Scientist: The target is sulfur reduction protein DsrE: MRLGVVVTDDSYAAQAIGVLQAAVKRGWETRCFLTDTGVRLLNNSQFASLALSGSVATSLCELSVERYEGIDVAPIADKVVVGGQYQDAELVKNSDQVLVF

The starting minibinder is: MSKRKKRVKEMLELLIDYNEEELNKEEVKGTAREKGKEVALKYFESSYKKLKKGELTDSELNKAIVEIIVTVASVRDEELRKKFKKKLRKILDS

Computed backbone of the complex, before any changes:
């Protein structure tokens, strides 16, 4: 299974992370795009662990990181792709199922 | 056609126009943004044609809505983004 997850709202962080962890445990090819307040998941240690390990192929919206204060990409920069519409289009194209939080 | 699909159709029309206008801007040409807007435009045009023909599957509709959400989040003009978010909320609430 190829799963894509788009996180747009950090109030659903626990639910999104739970789905991502379950997908990884099942051996699914897992992609995540963070946009709007979803970029705040970079500050969540459980999410950061998934991205840093390479278990979840992570990309994020550059504009959203600029828009919201308190987002530090530097610690994770080597493991994520900073971008926009192109990275999301690639996620949608390469996923069998897509979930939005 | 359902009310939700009518709203998605209208939103696709707006976002097709929006991406075409952005692609004509000198500040976008030759940048990474250009590629993303070109891909999104082609995706919206394809989804729009299928939706008009009644050939867009539920999975394709969901993926189109995801691309709409991300495109609206990418709008740099705050007044335009607010306008698009109001229309997007109607889709999500239906």
């Amino acid at each position: 299974m190829r799963l894509g997850v788009v996180v747009t709202d950090d109030s659903y962080a626990a639910q999104a992370i739970g789905v991502l962890q379950a997908a990884v445990k099942r051996g699914w090819e897992t992609r995540c795009f963070l946009t709007d307040t979803g970029v705040r998941l970079l500050n969540n240690s459980q999410f950061a662990s998934l991205a840093l390990s390479g278990s979840v192929a992570t990309s994020l919206c550059e504009l959203s990181v600029e828009r919201y204060e308190g987002i530090d990409v530097a610690p994770i920069a080597d493991k994520v792709v900073v971008g926009g519409q192109y990275q999301d289009a690639e996620l949608v194209k390469n996923s069998d199922q897509v979930l939005v939080f | 056609m359902s009310k939700r699909k009518k709203r998605v159709k209208e939103m696709l029309e707006l976002l097709i126009d929006y991406n075409e206008e952005e692609l004509n801007k000198e500040e976008v040409k030759g940048t990474a943004r250009e590629k993303g807007k070109e891909v999104a435009l082609k995706y919206f045009e394809s989804s729009y044609k299928k939706l008009k023909k009644g050939e867009l599957t539920d999975s394709e509709l969901n993926k189109a809505i995801v691309e709409i959400i991300v495109t609206v989040a990418s709008v740099r003009d705050e007044e335009l983004r607010k306008k698009f978010k109001k229309k997007l909320r109607k889709i999500l609430d239906s």

All structures and effects here come from comparing computed predictions, not from measurement.

The first candidate changes binder Glu67 to Lys. What happens?

Colleague: Glu67, on helix 3, rests against the target's Ala89, close to the like charge of Asp88. The candidate scores level with the start, which remains the working design. Lysine touches target Val92, and binder Arg76 gains a salt bridge to Glu66, but hydrogen bonds to the target backbone at Ser95 and Val98 disappear. The gains and losses may cancel.

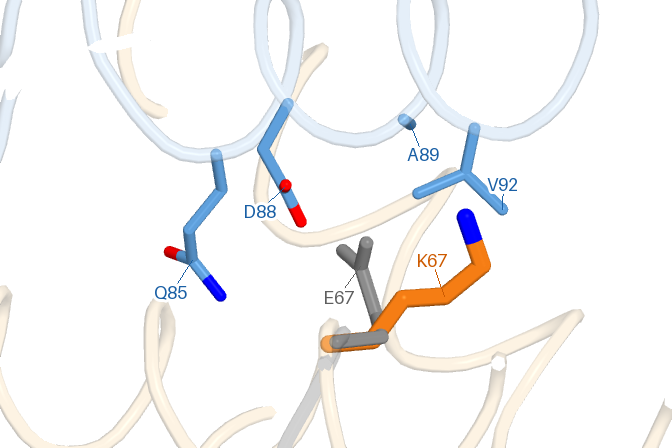
Binder Glu67 to Lys, with the old side chain gray, the new one orange, and target Gln85, Asp88, Ala89 and Val92 blue. In every panel, a dashed line is a polar contact in that particular model; some don't hold up in repeat predictions, and the text doesn't count them.

Scientist: What about Phe44 to His, on the binder's helix 2?

Colleague: Phe44 has no lasting contact with the target. The predicted effect is positive, so His44 enters the working design. Histidine makes no steady contact either, but binder Tyr43 now meets target Val92, while binder Lys37 loses its hydrogen bond to Gln85. The benefit is presumably indirect, perhaps through how helix 2 sits.

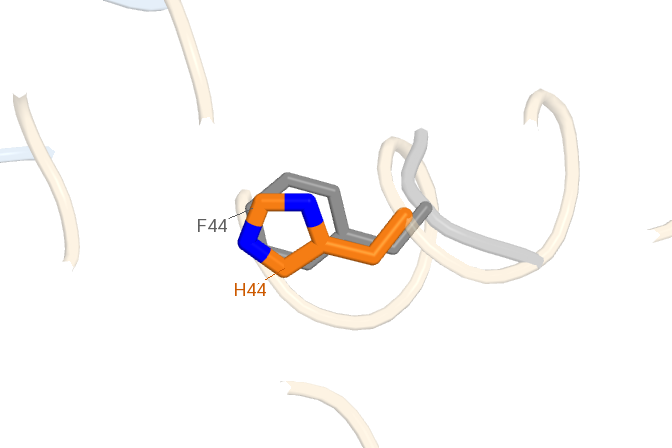
Binder Phe44 to His, with no target residue near enough to be drawn.

Scientist: And binder Val66 to Tyr?

Colleague: Val66, on helix 3, nestles against the target's strand residues Val98 and Val100. This candidate scores far below the working design. It cannot be placed on the target with confidence, so its contacts are unknown. A large aromatic ring probably cannot fit where the compact valine sits.

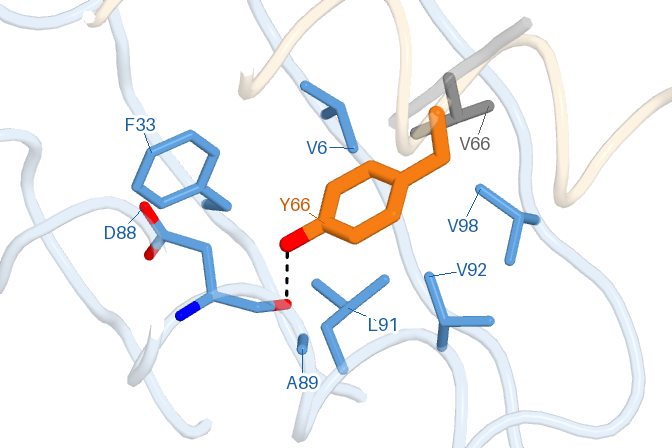
Binder Val66 to Tyr, among target residues including Val6, Phe33, Val92 and Val98.

Scientist: How does changing the binder's Ser74 to Asp fare?

Colleague: Ser74, also on helix 3, lies against target Gln85. The modelled interaction gets weaker, and serine stays. Aspartate still touches Gln85, so the contacts don't explain the drop. One possibility is the cost of partly burying a charge without a partner.

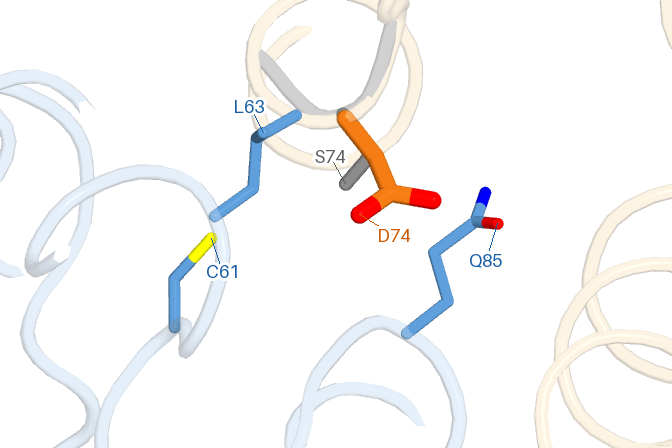
Binder Ser74 to Asp, beside target Cys61, Leu63 and Gln85.

Scientist: Suppose the change is binder Glu67 to Leu.

Colleague: In the working design, Glu67 touches target Val92 and remains near Asp88. The change is predicted to be harmless, but brings no gain and isn't kept. Leucine reaches target Ala89 and Val92, and binder Ala40 and Ser74 form new interactions with Gln85. However, binder Val66 trades Val100 for Val92, and binder Arg81 loses a salt bridge to Asp36, which may offset the added packing.

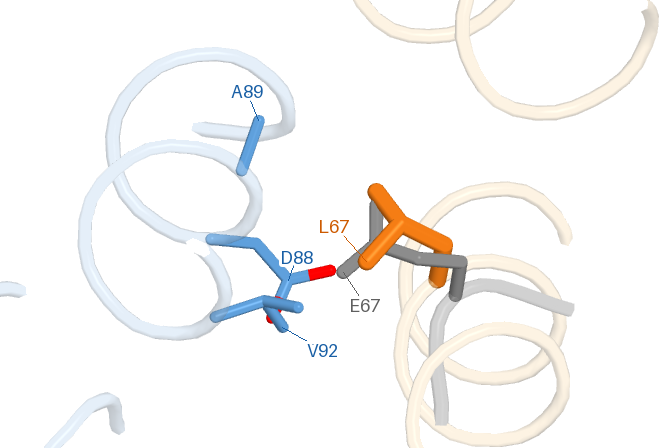
Binder Glu67 to Leu, with target Asp88, Ala89 and Val92.

Scientist: What does Lys63 to Arg do on the binder's helix 3?

Colleague: Lys63 leans on target Val92 and hydrogen-bonds to the backbone of Ser95. The predicted effect is strongly negative. Arginine keeps the Val92 contact but not the hydrogen bond. Binder Val66 moves from target Val98 and Val100 to Val6 and Val92, and binder Tyr43 leaves Val92. Although the charge is unchanged, the broader tip may push the helix out of its seat.

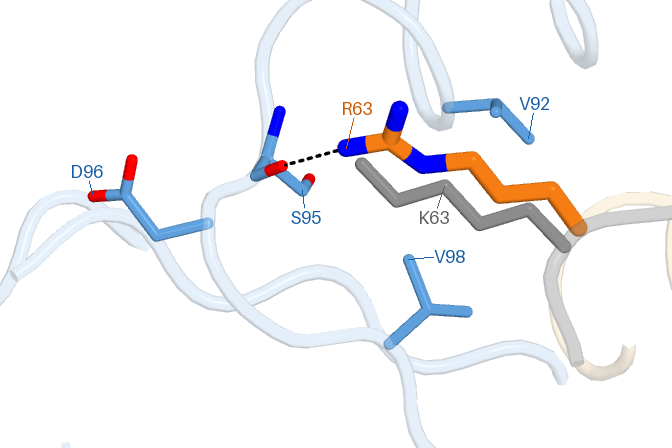
Binder Lys63 to Arg, near target Val92, Ser95, Asp96 and Val98.

Scientist: How about binder Gly36 to Leu?

Colleague: Gly36, on helix 2, only grazes the target's Gln85 and Tyr86. Leucine is predicted to be very harmful, and no reliable arrangement of the complex emerges. Having no side chain, glycine lets surfaces approach closely, so there may be no room for leucine.

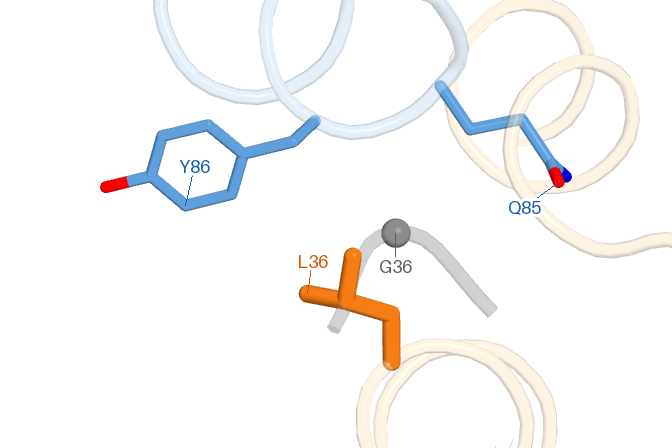
Binder Gly36 to Leu, laid onto the earlier design's pose beside target Gln85 and Tyr86.

Scientist: What comes of binder Glu67 to Ala?

Colleague: The glutamate again starts against target Val92 and near Asp88. The modelled interaction gets much weaker. Alanine merely brushes Asp88, binder Val66 slips off Val100, and binder Lys85 loses its salt bridge to Asp36, though some packing appears elsewhere. Since lysine and leucine are tolerated, side-chain bulk here seems to matter more than removing the repulsion.

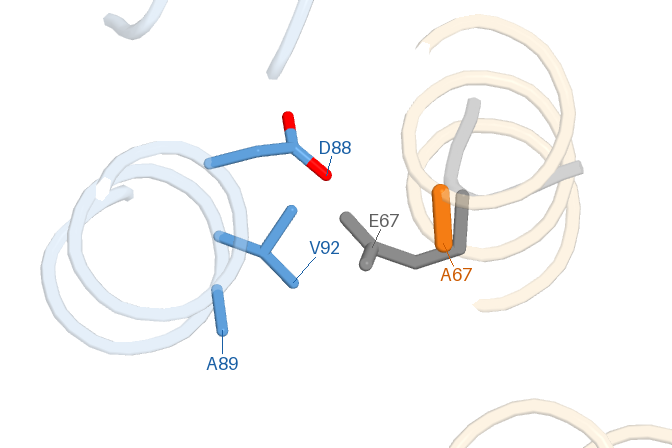
Binder Glu67 to Ala, with target Asp88, Ala89 and Val92.

Scientist: And Asn19 to Glu, on the binder's helix 1?

Colleague: Asn19 scarcely reaches target Gln85. This candidate scores above the working design and replaces it. Glu19 hydrogen-bonds to Gln85, while binder Thr71 gives up its own bond to that residue. Glutamate is one carbon longer, which plausibly puts a good acceptor within reach of the glutamine's amide.

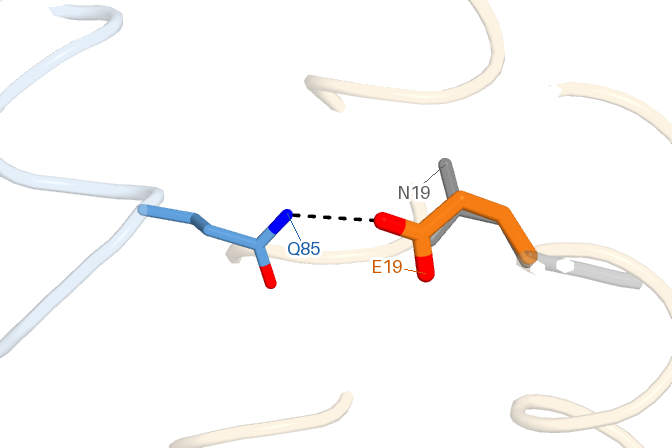
Binder Asn19 to Glu, next to target Gln85.

Scientist: What is predicted for binder Lys85 to Ile?

Colleague: Lys85, on helix 4, forms a salt bridge with Asp36 in a target loop. The predicted effect is large and negative. Isoleucine finds no steady partner, and the other contacts stay as they are, so the missing charge pair is the likely cause.

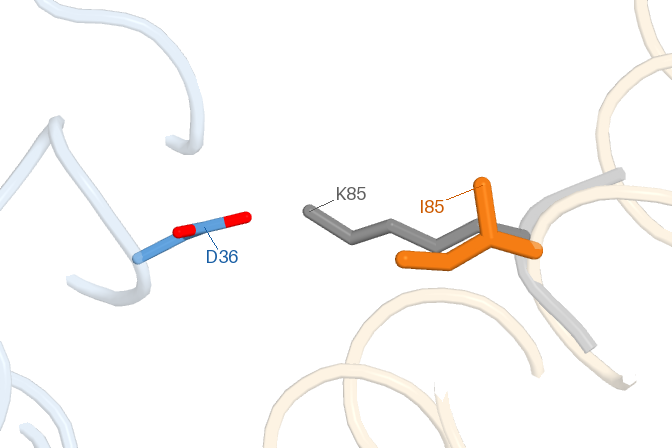
Binder Lys85 to Ile, with target Asp36.

Scientist: What if we change binder Arg76 to Met?

Colleague: Arg76 sits in the loop between helices 3 and 4, against target Leu63. The candidate scores far below the working design. Methionine still touches Leu63, and binder Val70 and Thr71 gain contacts with Gln85. But target Arg67 loses its hydrogen bond to the backbone of binder Val75 and its salt bridge to Glu78, and binder Arg81 parts from Asp36. Arginine may help hold the loop so that these polar partners meet.

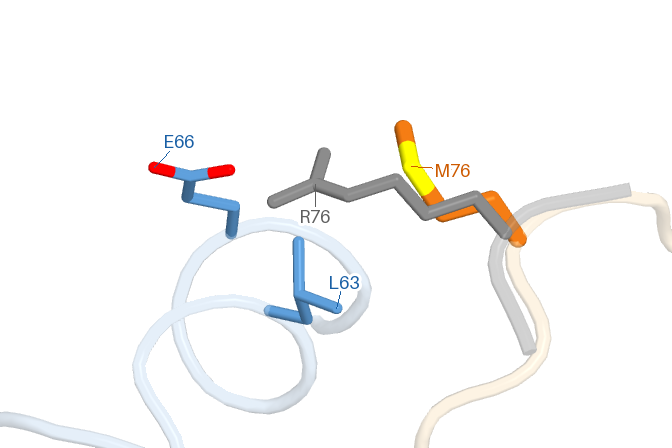
Binder Arg76 to Met, beside target Leu63 and Glu66.

Scientist: How does Arg81 to Trp compare, on the binder's helix 4?

Colleague: Arg81 pairs with target Asp36, hydrogen-bonds to Tyr68 and lies against the similarly charged Arg67. The modelled interaction is about unchanged, and arginine stays. Tryptophan keeps only the Arg67 contact. Binder Thr71 and Ala73 gain contacts, while Val39 and Lys63 lose some. Relief from the repulsion may help make up for the lost polar bonds.

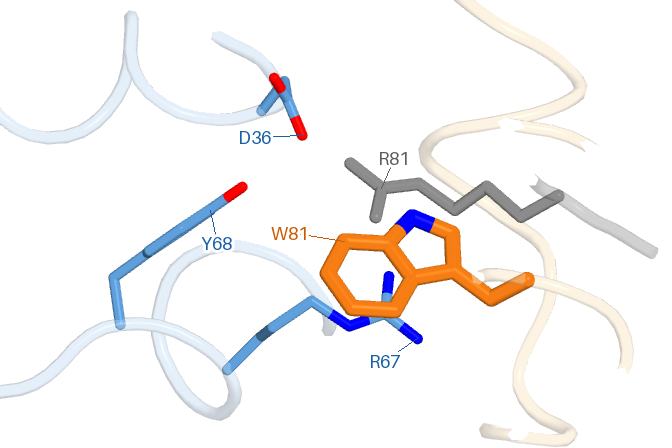
Binder Arg81 to Trp, with target Asp36, Arg67 and Tyr68.

Scientist: What about binder Glu67 to Met?

Colleague: At this point Glu67 sits near the negative charge of target Asp88 without steady packing. The change is predicted to be helpful and joins the working design. Methionine lies across target Asp88, Ala89 and Val92, while binder Val66 gains Val92 and binder Thr71 regains its bond to Gln85. Lysine, leucine and alanine also remove the negative charge, so the advantage probably lies in the fit of a long, flexible, neutral chain, although those candidates come from earlier designs.

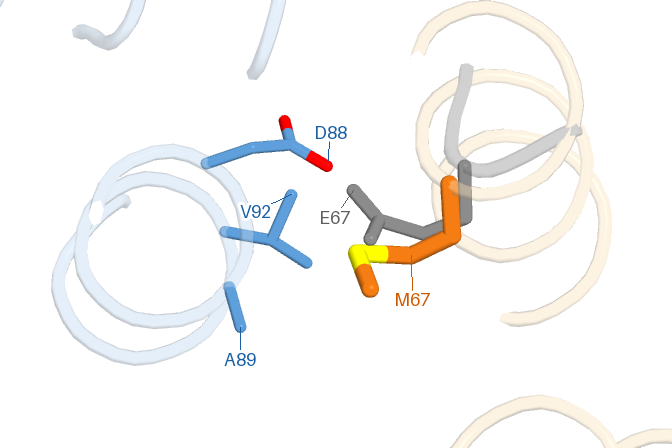
Binder Glu67 to Met, with target Asp88, Ala89 and Val92.

Scientist: And the binder's Val70 to Thr?

Colleague: Val70, on helix 3, presses against target Phe33 and Asp88. The candidate scores below the working design. Threonine keeps both contacts and even adds a hydrogen bond to Asp88. That bond probably fails to repay the cost of taking a hydroxyl out of water and placing it beside a nonpolar ring.

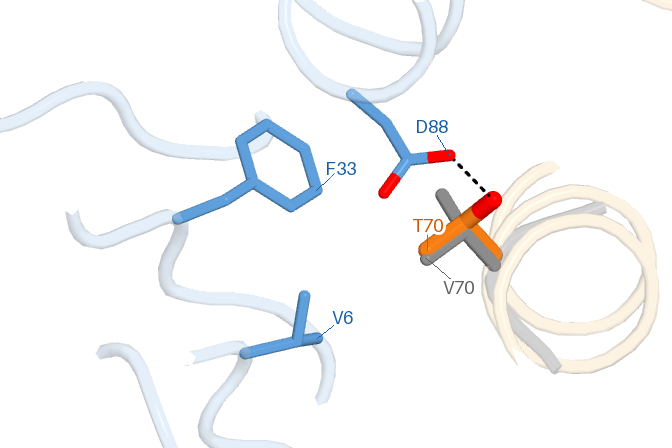
Binder Val70 to Thr, near target Val6, Phe33 and Asp88.

Scientist: What follows from Lys37 to Tyr, on the binder's helix 2?

Colleague: In the working design, Lys37 donates a hydrogen bond to target Gln85. The modelled interaction becomes far weaker. Tyrosine only rests against Gln85, and binder Glu19 loses its bond there too. This suggests that Lys37 and Glu19 form a joint polar network around the glutamine, which the ring disrupts.

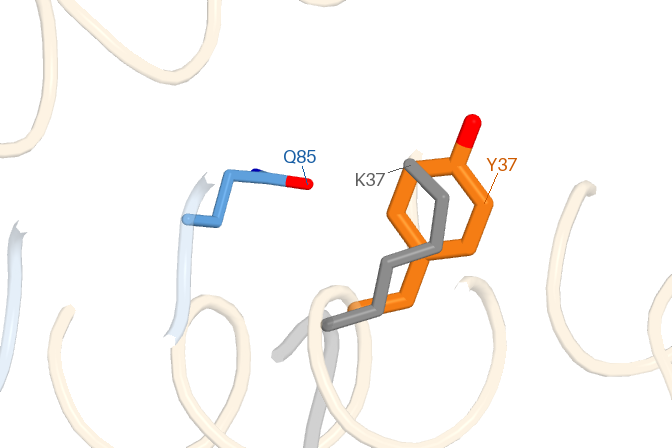
Binder Lys37 to Tyr, next to target Gln85.

Scientist: How does binder Lys63 to Glu do?

Colleague: Lys63 still touches target Val92 and bonds to the Ser95 backbone. Glutamate is predicted to be harmful. It keeps Val92 but loses the hydrogen bond, while binder Ile69 and Val70 pick up target Thr8 and Gln85, respectively. A negative charge may be unwelcome near backbone carbonyls and the target's Asp96.

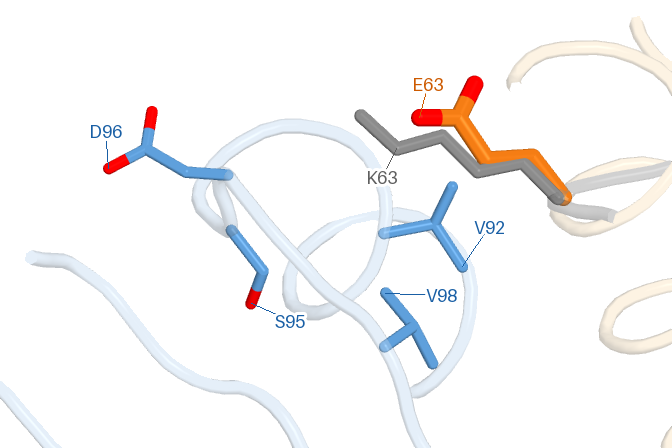
Binder Lys63 to Glu, near target Val92, Ser95, Asp96 and Val98.

Scientist: And binder Lys63 to Ile?

Colleague: The lysine starts with those same links to target Val92 and Ser95. The predicted effect is neutral, so lysine stays. Isoleucine loses the hydrogen bond but touches both Val92 and Val98; binder Ile69 gains Thr8, and binder Val66 leaves Val92. Nonpolar packing can apparently stand in for the bond, so its loss alone is unlikely to explain the arginine and glutamate results.

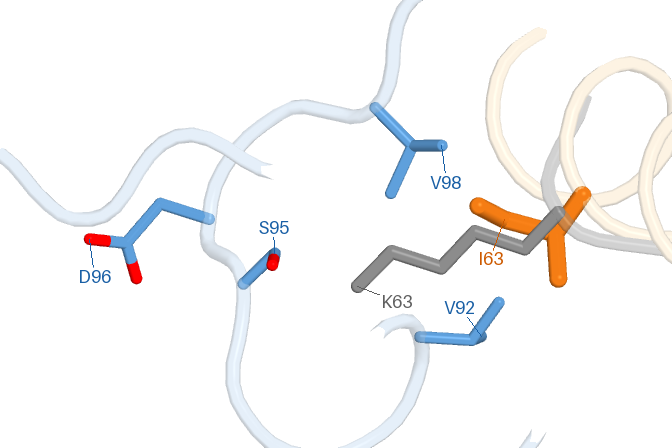
Binder Lys63 to Ile, near target Val92, Ser95, Asp96 and Val98.

Scientist: Which design comes out best overall?

Colleague: The one carrying Phe44 to His, Asn19 to Glu and Glu67 to Met. It scores far above the start, and its interface is predicted with confidence.

Its sequence is: MSKRKKRVKEMLELLIDYEEEELNKEEVKGTAREKGKEVALKYHESSYKKLKKGELTDSELNKAIVMIIVTVASVRDEELRKKFKKKLRKILDS

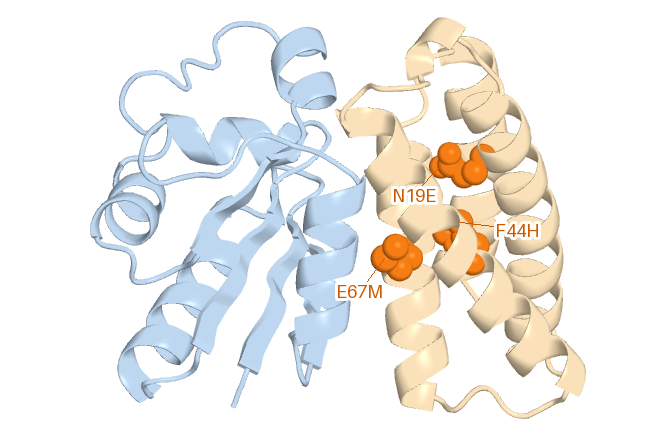
The whole final complex, with the target pale blue, the binder pale orange and the side chains that differ from the start as orange spheres.

Scientist: So what does this target want from a binder?

Colleague: The predictions favor a closely fitted nonpolar face on helix 3. Binder Val66 meets the target's Val92, Val98 and Val100, binder Val70 meets Phe33, and binder Met67 spans Asp88, Ala89 and Val92. That suggests compact, nonpolar side chains at 66 and 70, and a long, neutral one at 67. Position 63 accepts either lysine, bonding to the target backbone, or isoleucine, lying against its valines.

Around that face, they favor matched polar partners. Binder Glu19, Lys37 and Thr71 hydrogen-bond to target Gln85, binder Lys85 pairs with target Asp36, and binder Glu78 and the backbone near Arg76 engage target Arg67. Binder position 81 is more forgiving, taking tryptophan as well as arginine, and histidine is preferred to phenylalanine at 44 despite making no steady contact.

They disfavor bulky replacements at binder positions 36 and 66, alanine at 67, threonine at 70, and a negative charge at 63 or 74. They also argue against trading Lys37, Arg76 or Lys85 for largely nonpolar side chains. Even a swap that looks conservative, such as Lys63 to Arg, can greatly weaken the modelled interaction.